# Designing a minibinder for a cupredoxin domain-containing protein from Roseobacteraceae

Target sequence: MRKLTDTINRRVFGALLGAKLGVLATGASAYTRSLNQRSQAHTVTIKRFRFVPEHLEIKVGDIVEWVNEDNAPHTATEDNVVWDTGNLEKSEWAQIEFKEAATYNYICAYHPHMKGTLTVLA

Starting binder: GFKVERKKPDYTEEEKEFQELWREMHKRMKEKIKKMSSEEDAKKLKEKYNRIFKRLNDNEDPEEVKKEMKKHIKKLKQ

Computed backbone of the complex, before any changes:
Amino acid sequence: MRKLTDTINRRVFGALLGAKLGVLATGASAYTRSLNQRSQAHTVTIKRFRFVPEHLEIKVGDIVEWVNEDNAPHTATEDNVVWDTGNLEKSEWAQIEFKEAATYNYICAYHPHMKGTLTVLA
Amino acid sequence: GFKVERKKPDYTEEEKEFQELWREMHKRMKEKIKKMSSEEDAKKLKEKYNRIFKRLNDNEDPEEVKKEMKKHIKKLKQ
């Protein structure tokens, strides 16, 4: 069964974005909170034994998706294993939300010469 | 706390066989490296298999790749 709250939230959000400037004090605050609550999604493609892009900058609250385009299996595993996508077969993906400012170095656990960096800005 | 959300496509039986061969080959390489007493020999084996993995990944003939994977798995079990 579909969740009605997802459909209603999308329609209400669209209506708020279209709202007139005449509700500036309350409407501007609602728009600002709504926009600040939106996370952006970023894609790191795993291809030819490389993370693309190798170096990625995102903001706190953003989501990173790793998608494996190689035939070989891969992971994205942070150097201290504070996060790990786990095994990604061809065409499989994993998403992780990053809620704190930090810089991470990561590798593929199968092929440790494959390296990437992720910088999460405040 | 990190939450990981995952999704995979529906794979054909042939694709699943391919994935199993890749996993088996990596598993056997890691087991053989763990049994090596020499760091230099372990490094050489890692470098050898990294080159093999890249070559197999780039090969567009799946039947040739499966045949070569099975050959390497057998060698690594010895």

All structures and binding effects here are computed rather than measured, and they may be mistaken.

## The binder's strand and first helix

Assuming the binder acquires E5Y+R23Y, its complex with the target is predicted to be far less stable. Position 5, in the binder's strand, keeps its backbone hydrogen bond to target Q95. In the first helix, R23 forms a salt bridge with target E89, whereas tyrosine finds no steady partner. That uncompensated loss may contribute, and the starting design remains the current lead.

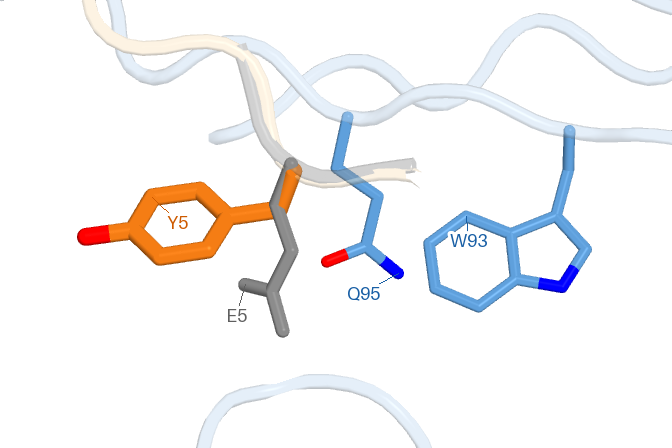
E5Y beside target W93 and Q95, with the old side chain gray, the new one orange and target residues blue. Only one of the repeated predictions is pictured each time, with dashes for its possible hydrogen bonds; the description keeps to bonds found in a majority of the models.

The model suggests that K8E+F18Y leaves affinity much lower than before. Binder K8, in the loop after the strand, originally rests against target E92, while F18 has no steady contact. The mutant cannot be placed reliably, though repulsion between neighboring glutamates is a plausible problem.

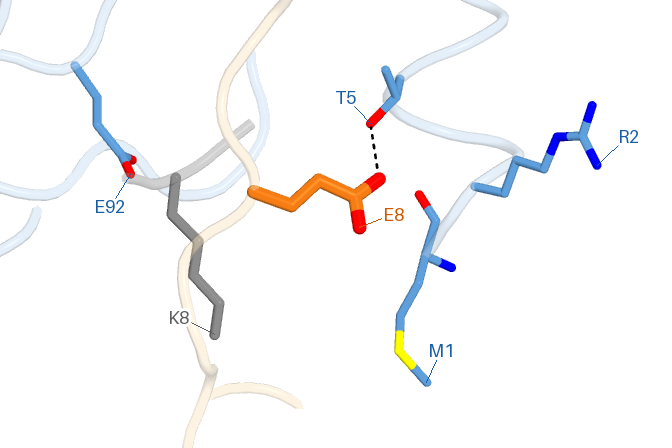
K8E with target E92, M1, R2 and T5.

If the binder undergoes K8W+Y11K, the complex is expected to form far less readily. W8 still lies against target E92 and adds a hydrogen bond. K11 gives up tyrosine's contacts with target E89 and the K90 backbone for a salt bridge to E92. Meanwhile, binder R6 loses its own bridge to E92 and P9 leaves target S91, so the new interactions may come at the expense of existing ones.

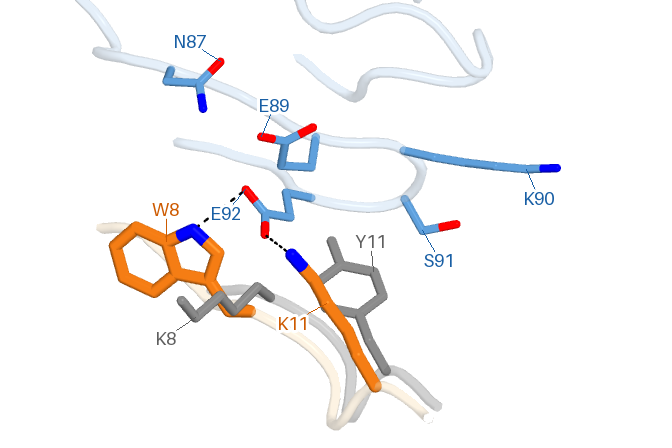
Y11K+K8W with target E89, K90, S91 and E92.

## The helices against the target's loops

Introducing E5N+N57Q sharply lowers predicted affinity. N5 preserves the backbone bond to target Q95. In the second helix, N57 packs against target F49 and D70 and hydrogen-bonds to D70, N71 and A72. The longer glutamine retains most of this but loses the bond from its own backbone to N71, hinting that the loop suits a shorter amide.

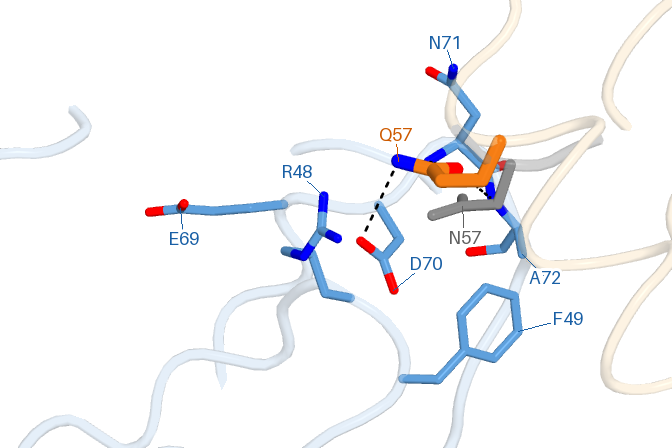
N57Q with target F49, D70, N71 and A72.

With W22F+R23K, the modelled complex is much less stable. F22 covers target A72 and P73 as tryptophan does, but K23 only grazes E89. Binder H26 also loses its packing on target P73 and its hydrogen bond to H111, and N57 loses a bond to N71. These conservative edits seem to unsettle both helices.

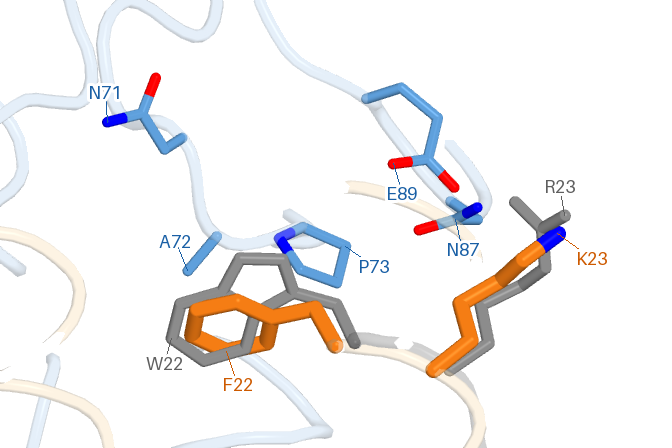
W22F+R23K with target A72, P73 and E89.

The model suggests that F53Y+N57V leaves affinity far below that of the current lead. No trustworthy pose emerges. Binder F53 normally sits against target F49 and H111, where an added hydroxyl may not fit, and valine cannot make the side-chain hydrogen bonds of N57.

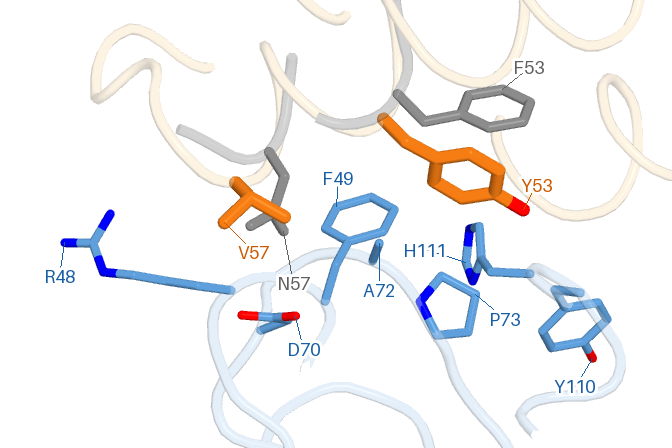
N57V+F53Y with target F49, D70, A72 and H111.

## The N-terminal segment and second helix

If the binder takes on V4Y+K8Q, the complex should form much less readily, according to the model. The original V4 and K8 touch target I96 and E92, respectively. Tyrosine may be too bulky at position 4, but the mutant's placement is too uncertain to tell.

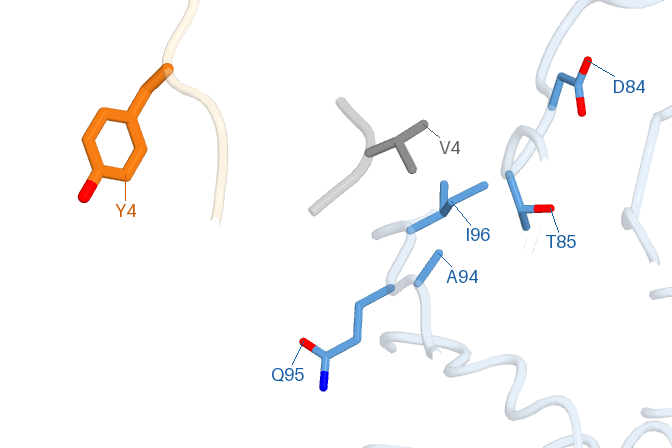
V4Y laid onto the earlier design's pose, with target A94, Q95 and I96.

Introducing F53I+N57Y greatly reduces computed affinity. Isoleucine removes the ring facing target F49 and H111, while tyrosine replaces the compact amide beside D70, N71 and A72. Both could spoil the fit, although there is no dependable pose to inspect.

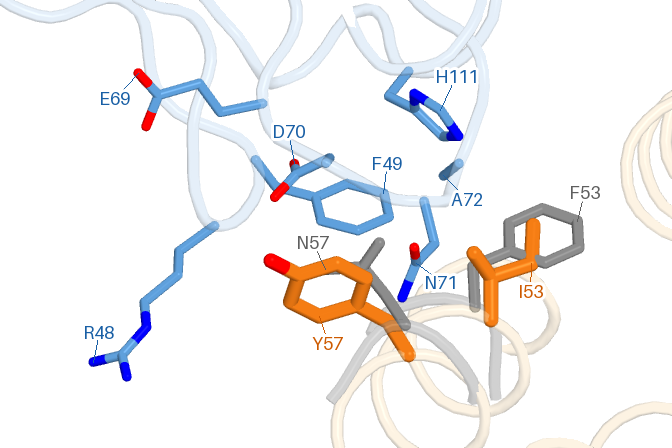
N57Y+F53I laid onto the earlier design's pose, with target F49, D70, N71, A72 and H111.

Assuming the binder acquires E5R+R23L, the predicted complex is far less stable. Arginine reverses the charge opposite target Q95, and leucine cannot form a salt bridge with target E89. With the binding geometry unresolved, neither edit can be singled out.

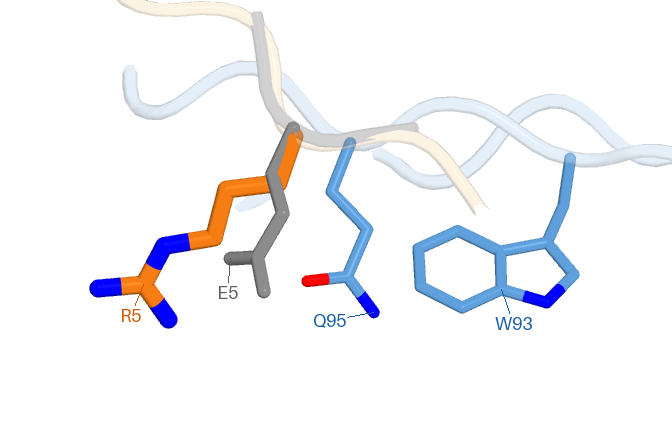
E5R with target W93 and Q95.

The model suggests that V4L+K7Q leaves affinity much lower. L4 still touches target I96, and Q7, like lysine, pairs with the backbone of target W93 and rests against that residue. These unchanged contacts do not explain the drop.

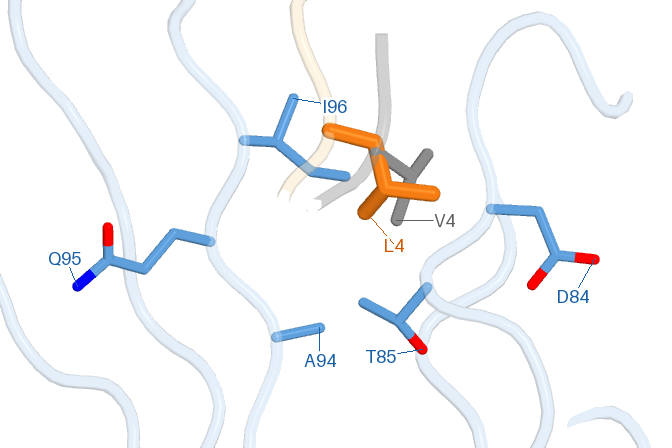
V4L with target A94, Q95 and I96, the old binder laid onto the new pose.

If the binder undergoes E5P+K8L, the complex is predicted to form far less readily. The model finds no convincing arrangement, so the fate of the contact between position 8 and target E92 is unknown. Proline lacks a backbone NH and fits poorly in strands, so it probably disrupts pairing with target Q95.

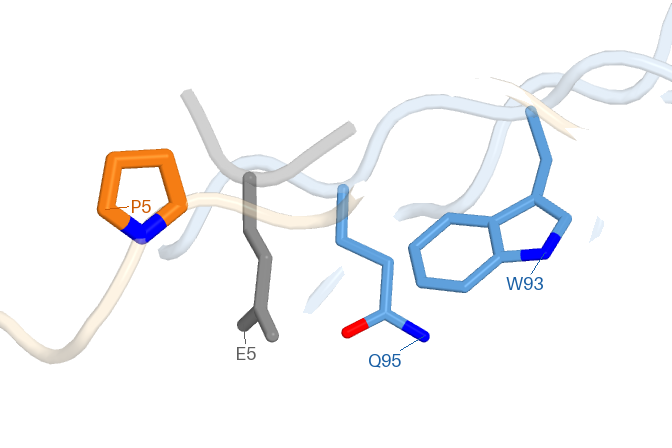
E5P laid onto the earlier design's pose, with target W93 and Q95.

Introducing E5I+K46A raises predicted affinity. I5 keeps the backbone bond to target Q95 and adds packing against W93. Isoleucine favors strands and offers a nonpolar surface to the tryptophan, which may explain the gain. Position 46, in the second helix, has no steady target contact either way, but an indirect contribution is possible. This mutant becomes the current lead.

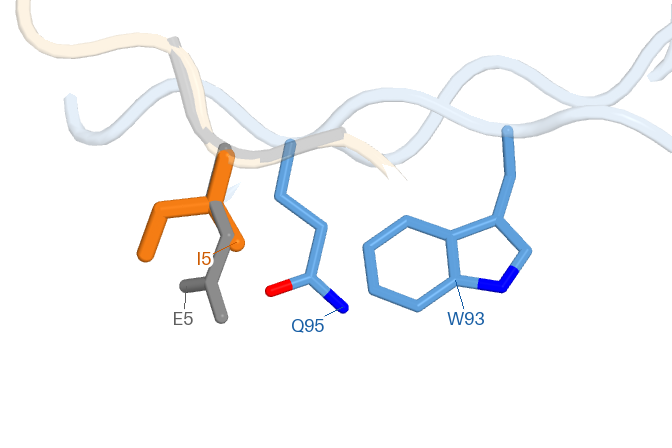
E5I with target W93 and Q95.

With K7Y+K54Y added, the modelled complex is more stable. Y7 keeps lysine's backbone pairing and packing with target W93, now using an aromatic ring. Y54 still lies against target F49 and gains a hydrogen bond to H113. Rings may suit both aromatic neighbors, and both edits carry forward into the current lead.

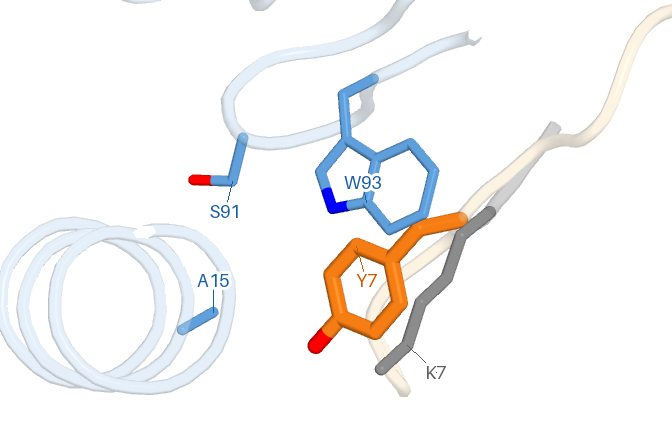
K7Y with target S91 and W93, the old binder laid onto the new pose.

## Around target E89, W93 and R48

The model suggests that R23M+D58Q leaves affinity about where it was. M23 exchanges the salt bridge to target E89 for packing on P73 and Y110. Binder D58 bridges to target R48 in the current lead, whereas Q58 hardly reaches it. Binder Y54 loses its bond to H113 but touches R48, and binder N50 packs on H113. New packing may offset the lost polar contacts, and the current lead stays unchanged.

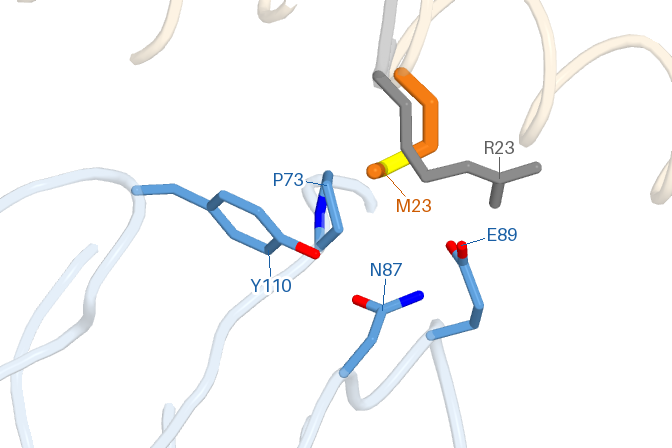
R23M with target P73, E89 and Y110.

If the binder undergoes R6F+W22T, the complex is expected to form much less readily. Phenylalanine cannot reproduce R6's hydrogen bonds to the target backbone at T85 and N87, or its salt bridge with E92. Threonine offers far less surface than W22 to target N71, A72 and P73. Either loss could matter, and the mutant has no reliable pose.

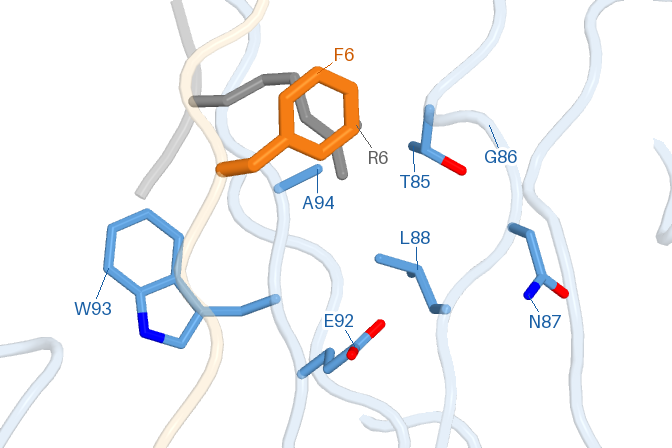
R6F with target T85, N87 and E92.

Introducing F18H+Q19N into the first helix raises computed affinity. F18 touches target N71 in the current lead, while H18 has no steady partner. N19 keeps glutamine's packing against target E89 and adds a hydrogen bond, suggesting that the shorter amide is better placed. The edits are not tested apart, and both join the current lead.

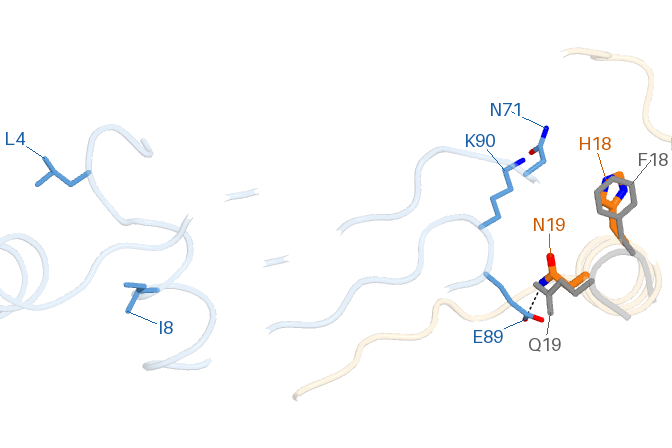
Q19N+F18H with target N71, E89 and K90.

Assuming the binder acquires K3R+Y7D, the predicted complex is less stable. Position 3 only brushes target Q95, I96 and E97 with either side chain. D7 retains its contacts with target W93, but binder K8, P9 and Y11 lose contacts with target E92, S91 and K90, respectively. Aspartate is a poor strand former and may loosen the following loop.

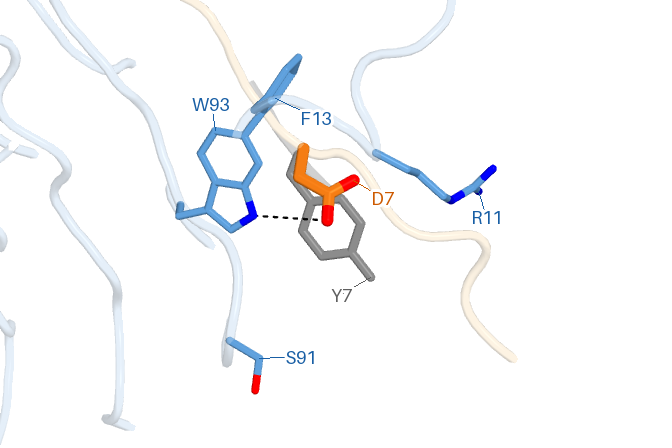
Y7D with target S91 and W93.

The model suggests that K8A+Y54F leaves affinity essentially unchanged. A8 still touches target E92. F54 loses the hydrogen bond to target H113 but packs against R48 as well as F49. Neither lysine's charge nor tyrosine's hydroxyl appears essential here, and the current lead is retained.

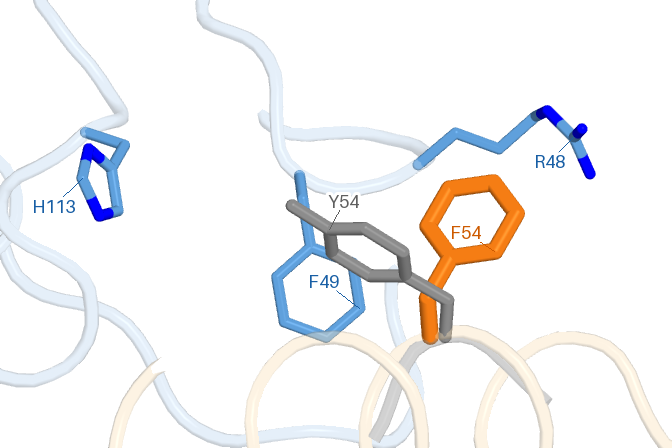
Y54F with target R48, F49 and H113.

## What the target wants from a binder

The best design carries E5I+K7Y+F18H+Q19N+K46A+K54Y. It is predicted to bind far better than the starting design, with a confidently modelled interface.

Final binder: GFKVIRYKPDYTEEEKEHNELWREMHKRMKEKIKKMSSEEDAKKLAEKYNRIFYRLNDNEDPEEVKKEMKKHIKKLKQ

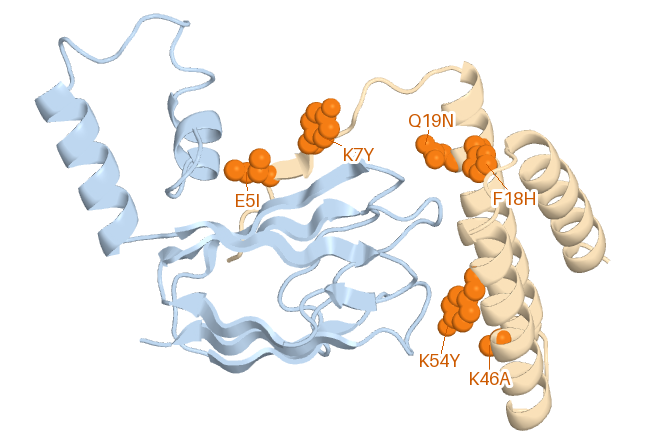
The final complex, with the target pale blue, the binder pale orange and side chains that differ from the start as orange spheres.

The predictions favor a binder strand paired with target W93 and Q95, with isoleucine at position 5 and tyrosine at 7. The backbone bonds persist, while I5's packing on W93 comes and goes between models. Nearby, binder F2 covers target V82, W83, I96 and F98, V4 meets I96, and R6 and Y11 supply polar contacts around E92.

In the helices, they favor binder W22 and H26 around target P73, aromatic rings at 53 and 54 against target F49, and short amides at 19 and 57 facing target E89 and the D70–A72 loop. Binder R23 and D58 pair with target E89 and R48, although methionine and glutamine together are tolerated there.

The predictions argue against proline or aspartate in the strand, larger residues at 4, glutamate at 8, and replacing R6, Y11, W22, F53 or N57. Because every mutant carries paired edits, these preferences remain inferences about individual positions.